Minibinder design against a Brucella winged helix-turn-helix regulator

An arginine on a strand of the target, with its long, positively charged side chain, is the most distinctive residue of this site. The target is a winged helix-turn-helix transcriptional regulator from Brucella, possibly one domain of the full protein, and the binder is a helical minibinder of 76 residues. All structures are computed, and each change in binding reflects how a structure prediction model rates the variant's interface, not a measurement.

Target sequence: MTIHHNYSELNENALSTARFLVGFANPTRLRILSRLLDGECSVGDMAEWLNISQSALSQHLAKLRELQLVATRRHRQTIFYSAASPHIELLLSTLNGLRLPKADIQDINIGAYPRHA

Starting binder sequence: MPGFDEEEFESVAASIREEYGEDSDAALHFDQAYGVAADGDDLKDVLDLLKMALEEVEPDSEIGRRIRASYDALAQ

Predicted structure:
Amino acid sequence: MTIHHNYSELNENALSTARFLVGFANPTRLRILSRLLDGECSVGDMAEWLNISQSALSQHLAKLRELQLVATRRHRQTIFYSAASPHIELLLSTLNGLRLPKADIQDINIGAYPRHA
Amino acid sequence: MPGFDEEEFESVAASIREEYGEDSDAALHFDQAYGVAADGDDLKDVLDLLKMALEEVEPDSEIGRRIRASYDALAQ
Repeated sequence: MTIHHNYSELNENALSTARFLVGFANPTRLRILSRLLDGECSVGDMAEWLNISQSALSQHLAKLRELQLVATRRHRQTIFYSAASPHIELLLSTLNGLRLPKADIQDINIGAYPRHA
Repeated sequence: MPGFDEEEFESVAASIREEYGEDSDAALHFDQAYGVAADGDDLKDVLDLLKMALEEVEPDSEIGRRIRASYDALAQ
């Protein structure tokens, strides 16, 4: 029996699929999303954990909000973020199982906010 | 933080949320700027967040002018 690679729905939804993947095509956003699977996190705490500025983090969070991958909850002036799509866990678990070629951090800084410049 | 007027920030934040919605980018960025300033954290973060909020409102509006005034007061 020949295995057929039938990805017809993916092909028909290629634009939406690519847009969804943009949320993950950044080292910082991958770390944000993986952290949010463990529960909600304030912007201040998350910026400290990532060792980046709160403004740089907020730019990544704005992109994730645009893509509907995160949700917000307010308590006074503190904003908490949480993962807003069950597809995040599915994709991250798949990616975590891959054996990707080792990459230089400079080569994988695509779409990331510059931390050192 | 010199130049930080917390009562003004609270008032502007409420106005942004009322006009643009609590989940608008303008409201979220301004509220984050407020939190950073109130905690006495990095001034550069506050200024960057205020600029992001300013880009998301009508620049000639009362809200826009108040965000710019808040920025200028902190940047002095």

The site combines helical residues of the target, including Q54, S55, S58 and R65, with the strand residues T72, R74 and I79. The binder meets it mainly with helices 2 and 3 and the loop before helix 2. Every substitution is in the binder, and each design is built on and compared with the best design so far.

1. M52I is predicted to diminish binding. In helix 3, M52 rests against target S58 and Q59, whereas the isoleucine variant cannot be placed on the target with confidence. A shorter, branched side chain may not reach this surface as flexible methionine does. M52 stays.

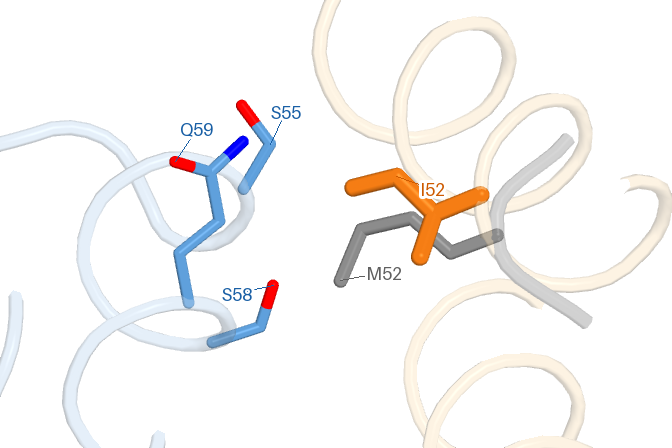
M52I beside target S55, S58 and Q59, with the old side chain in gray, the new one in orange and target residues in blue. Dashes in these pictures mark polar contacts in a single prediction; the text follows the consensus of the predictions, so the two can differ.

2. D45Y is expected to hurt badly. D45, in helix 3, hydrogen-bonds to the backbone of target Q54 and S55, makes a further hydrogen bond to S55 and lies against Q54. With tyrosine, no reliable binding mode emerges. A small carboxylate is well suited to accepting backbone hydrogen bonds, and a bulky ring probably cannot take its place.

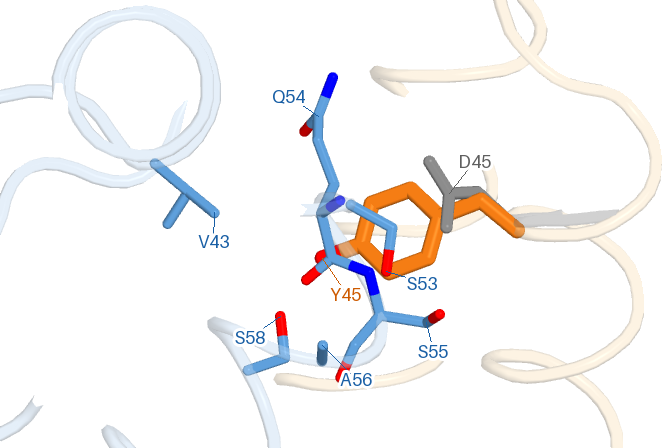
D45Y laid onto the earlier pose, with target V43, S53, Q54, S55, A56 and S58.

3. L28R is predicted to impair binding severely. L28, in helix 2, nestles against target R65, T72 and I79, and the arginine variant has no dependable pose. The likely cost is losing a compact nonpolar contact while bringing positive charge close to target R65.

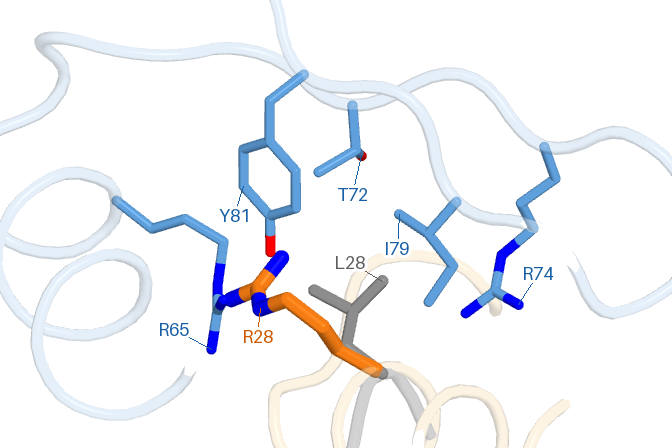
L28R laid onto the earlier pose, with target R65, T72, R74, I79 and Y81.

4. V36I outperforms the starting design in silico. Valine at this helix 2 position only grazes target Q54, while isoleucine, one carbon larger, packs against it. Binder H29 also gains a hydrogen bond to target R65, so the benefit may extend beyond the closer fit. This becomes the best design so far.

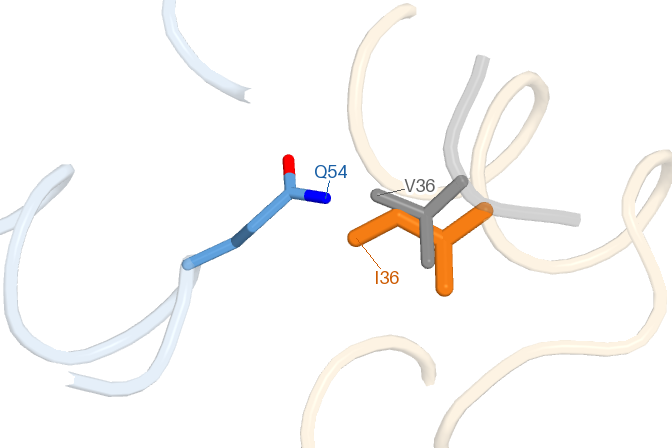
V36I beside target Q54.

5. Together, E22Y and D23Y are expected to reduce affinity sharply. In the loop, Y22 keeps the backbone hydrogen bond and packing that E22 has with target R74, but loses the salt bridge. Y23 trades a hydrogen bond to target T72 for packing on T72 and R74, and binder L28 gains contact with R74. The added packing seems a poor exchange for two acidic groups near an arginine, though the two substitutions cannot be judged separately.

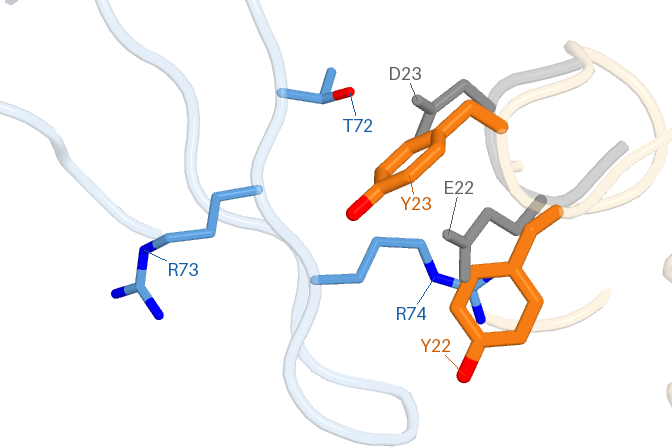
E22Y and D23Y with target T72, R73 and R74.

6. D23Q underperforms by a wide margin in silico. Glutamine hydrogen-bonds to target T72 just as aspartate does, so the contacts do not explain the drop. The negative charge or shorter reach of aspartate may matter.

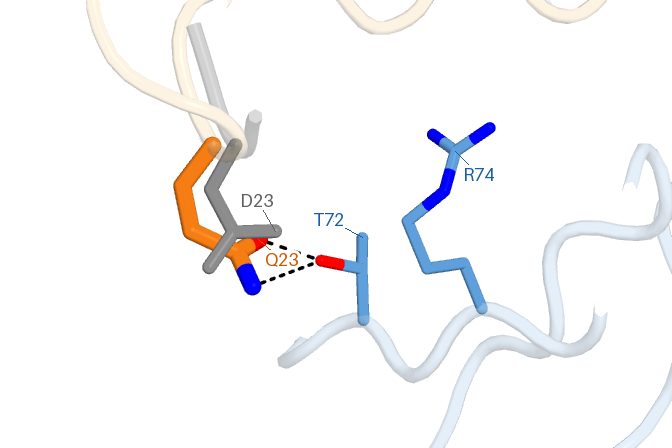
D23Q with target T72 and R74.

7. D23G is predicted to impair binding. Glycine gives up the hydrogen bond to target T72 and makes no lasting contact. Yet the loss is milder than with glutamine, which suggests that an ill-fitting side chain in this loop can cost more than none. D23 stays.

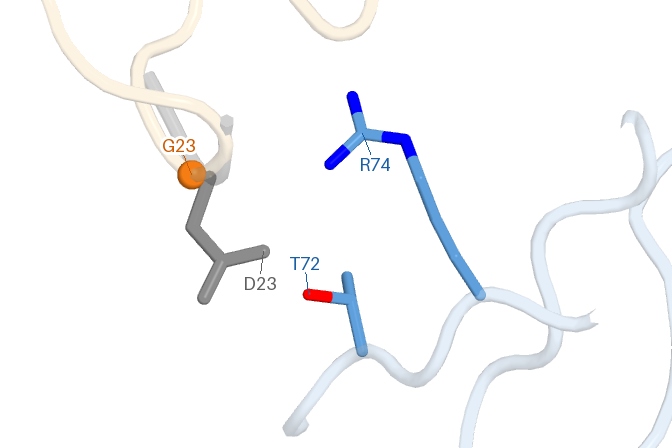
D23G with target T72 and R74.

8. D31N is predicted to diminish binding greatly. From helix 2, D31 forms a salt bridge with target R74, and with asparagine the binder's placement becomes uncertain. The two side chains are nearly the same shape, which points to negative charge as the important feature.

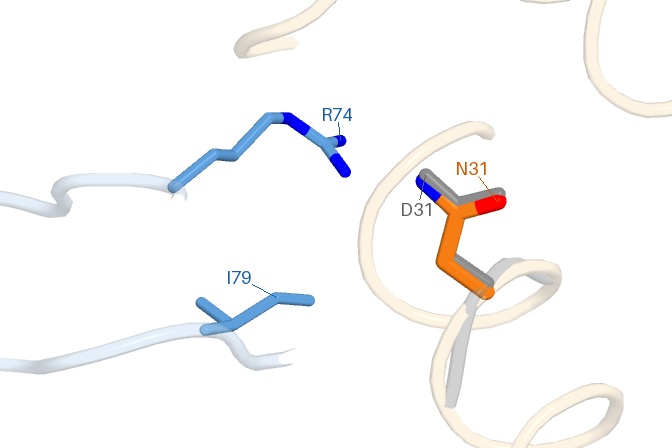
D31N laid onto the earlier pose, with target R74 and I79.

9. D45Y, now in the I36 background, is again expected to hurt badly. Aspartate packs and hydrogen-bonds at target Q54 and S55, while tyrosine once more leaves no trustworthy pose. Closer packing at binder position 36 apparently cannot make up for those bonds.

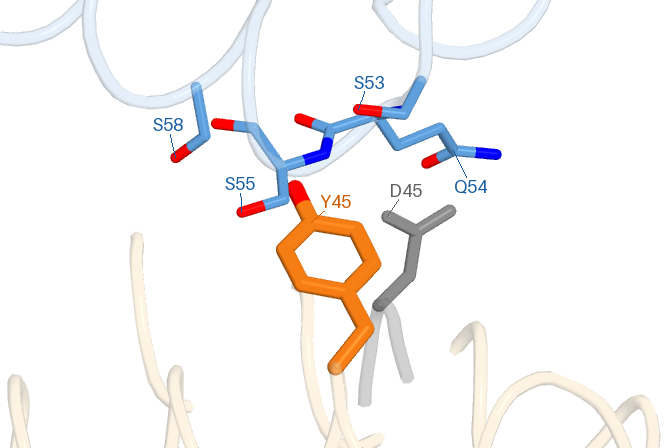
D45Y with target S53, Q54, S55 and S58.

10. H29F is predicted to boost binding. Histidine in helix 2 hydrogen-bonds to target R65, whereas phenylalanine lies against S58 and A62 on the target helix. These small residues plausibly leave room for a nonpolar ring, whose packing outweighs the lost bond. The design with F29 and I36 is now the best so far.

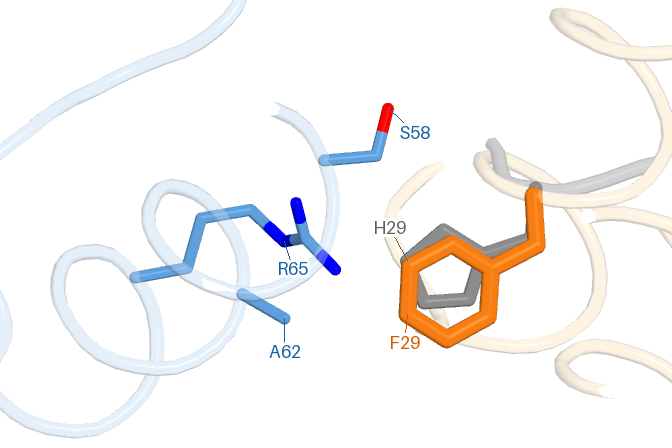
H29F with target S58, A62 and R65.

11. D45N is expected to reduce affinity steeply. Asparagine keeps the hydrogen bonds to target S55, but loses the bond to the Q54 backbone and the packing on S53 and Q54. An amide replaces one acceptor oxygen with a donor, so this result and those for tyrosine suggest that the spot needs a full carboxylate.

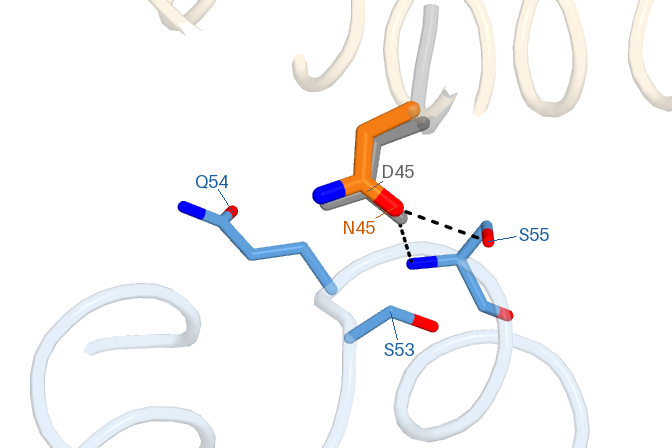
D45N with target S53, Q54 and S55.

12. E22D with D25W strongly underperforms in silico. Beforehand, E22 makes a backbone hydrogen bond and a salt bridge with target R74, and D25, in helix 2, pairs with target R65. The variant has no convincing docked arrangement. Shortening one acid and replacing the other with a large ring could disrupt both arginine pairings, but either change might dominate.

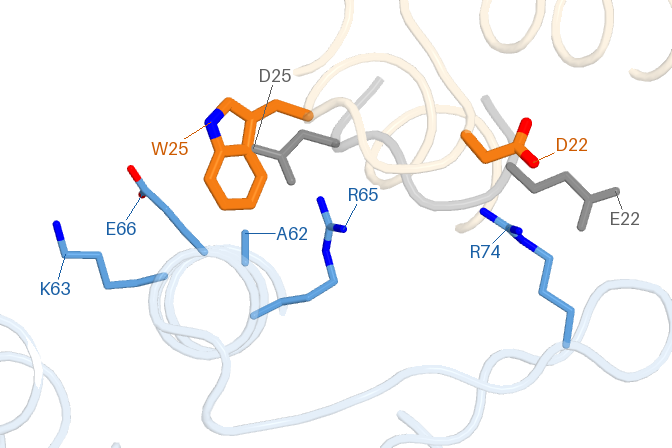
E22D and D25W with target A62, K63, R65, E66 and R74.

13. F29K and D48Y together are predicted to impair binding heavily. K29 only brushes target S58, where F29 covers S58 and A62. In helix 3, Y48 hardly meets target S55, which D48 both packs against and hydrogen-bonds to. Binder R17 gains contact with target R74, a pairing of like charges. Both substituted positions lose contact, so neither can be singled out.

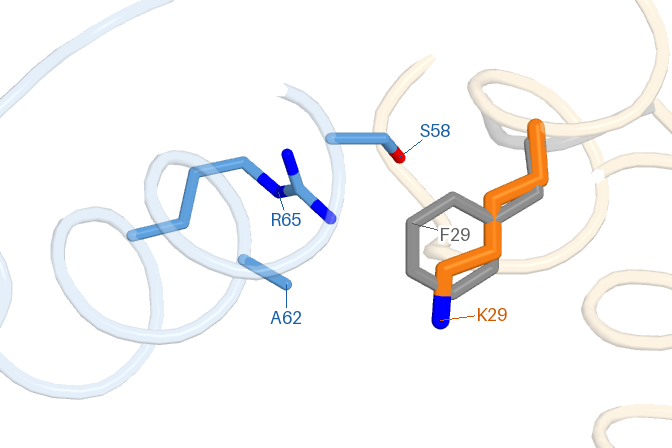
F29K with target S58, A62 and R65.

14. D31E combined with E56R is expected to enhance affinity. E31 preserves the salt bridge to target R74 with a longer side chain, while position 56, in helix 3, has no stable target contact before or after. The contacts do not account for the gain, and neither substitution is tested alone. Both are carried into the new best design so far.

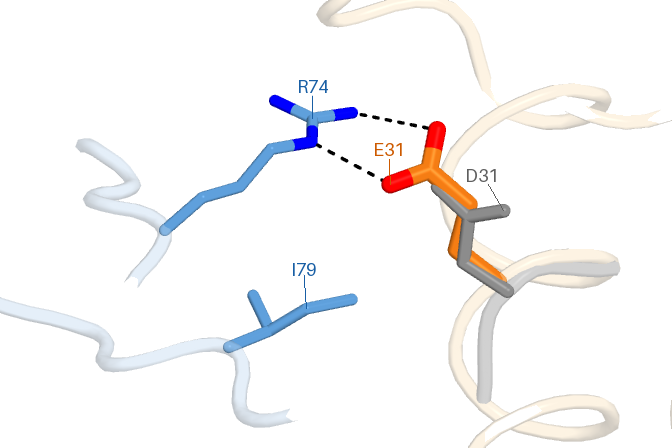
D31E with target R74 and I79.

15. E22D paired with L28S is predicted to diminish binding drastically. E22 hydrogen-bonds through the backbone to target R74, and L28 packs on target R65, T72 and I79, but the variant does not settle into a credible pose. Serine is probably too small and polar to fill in for leucine, although E22D may also contribute.

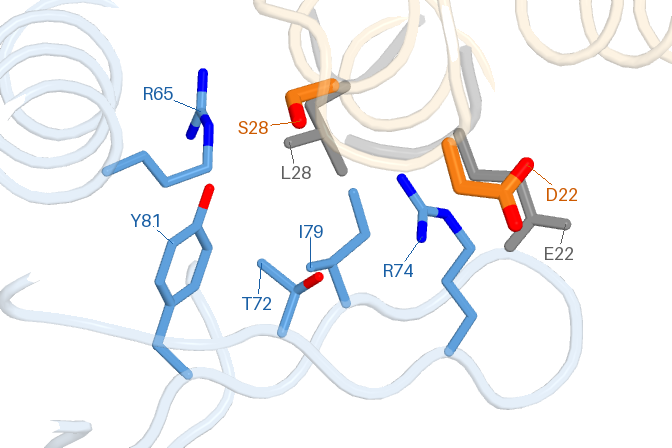
E22D and L28S with target R65, T72, R74, I79 and Y81.

16. L28Q is expected to hurt considerably. Glutamine still touches target R65 and adds a hydrogen bond to target Y81, but loses the packing on T72 and I79. In line with the arginine and serine variants, this patch appears to prefer nonpolar bulk to a polar group. L28 stays.

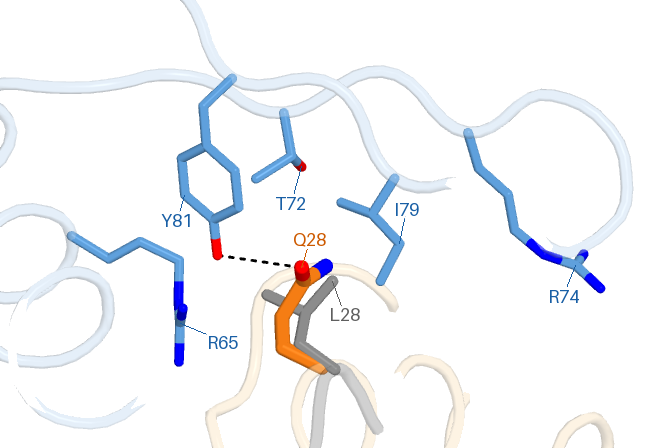
L28Q with target R65, T72, R74, I79 and Y81.

The best design overall is design 14, which carries H29F, D31E, V36I and E56R. It far outperforms the starting design in silico, and its interface is predicted with confidence.

Final binder sequence: MPGFDEEEFESVAASIREEYGEDSDAALFFEQAYGIAADGDDLKDVLDLLKMALERVEPDSEIGRRIRASYDALAQ

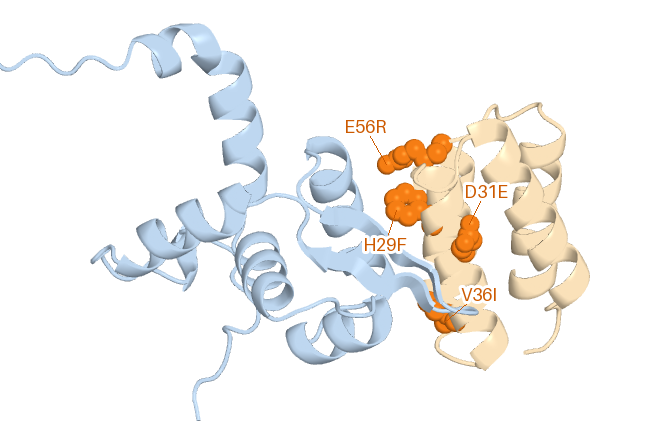
The final complex, with the target in pale blue, the binder in pale orange and the side chains that differ from the start as orange spheres.

Against this target, the predictions favor nonpolar packing in helix 2 flanked by acidic side chains. The packing comes from binder L28 on target R65, T72 and I79, F29 on target S58 and A62, and I36 on target Q54, joined by M52 from helix 3 on target S58 and Q59. The favored acids are D45 at the backbone of target Q54 and S55, aspartate or glutamate at position 31 facing target R74, and D23 beside target T72. Binder E22, D25 and D48, which meet target R74, R65 and S55 respectively, also look worth keeping, though they are changed only in pairs of substitutions. The predictions argue against polar or charged residues at position 28, isoleucine at 52, tyrosine at 45, and neutral amides in place of the acids at 23, 31 and 45, even where a hydrogen bond survives.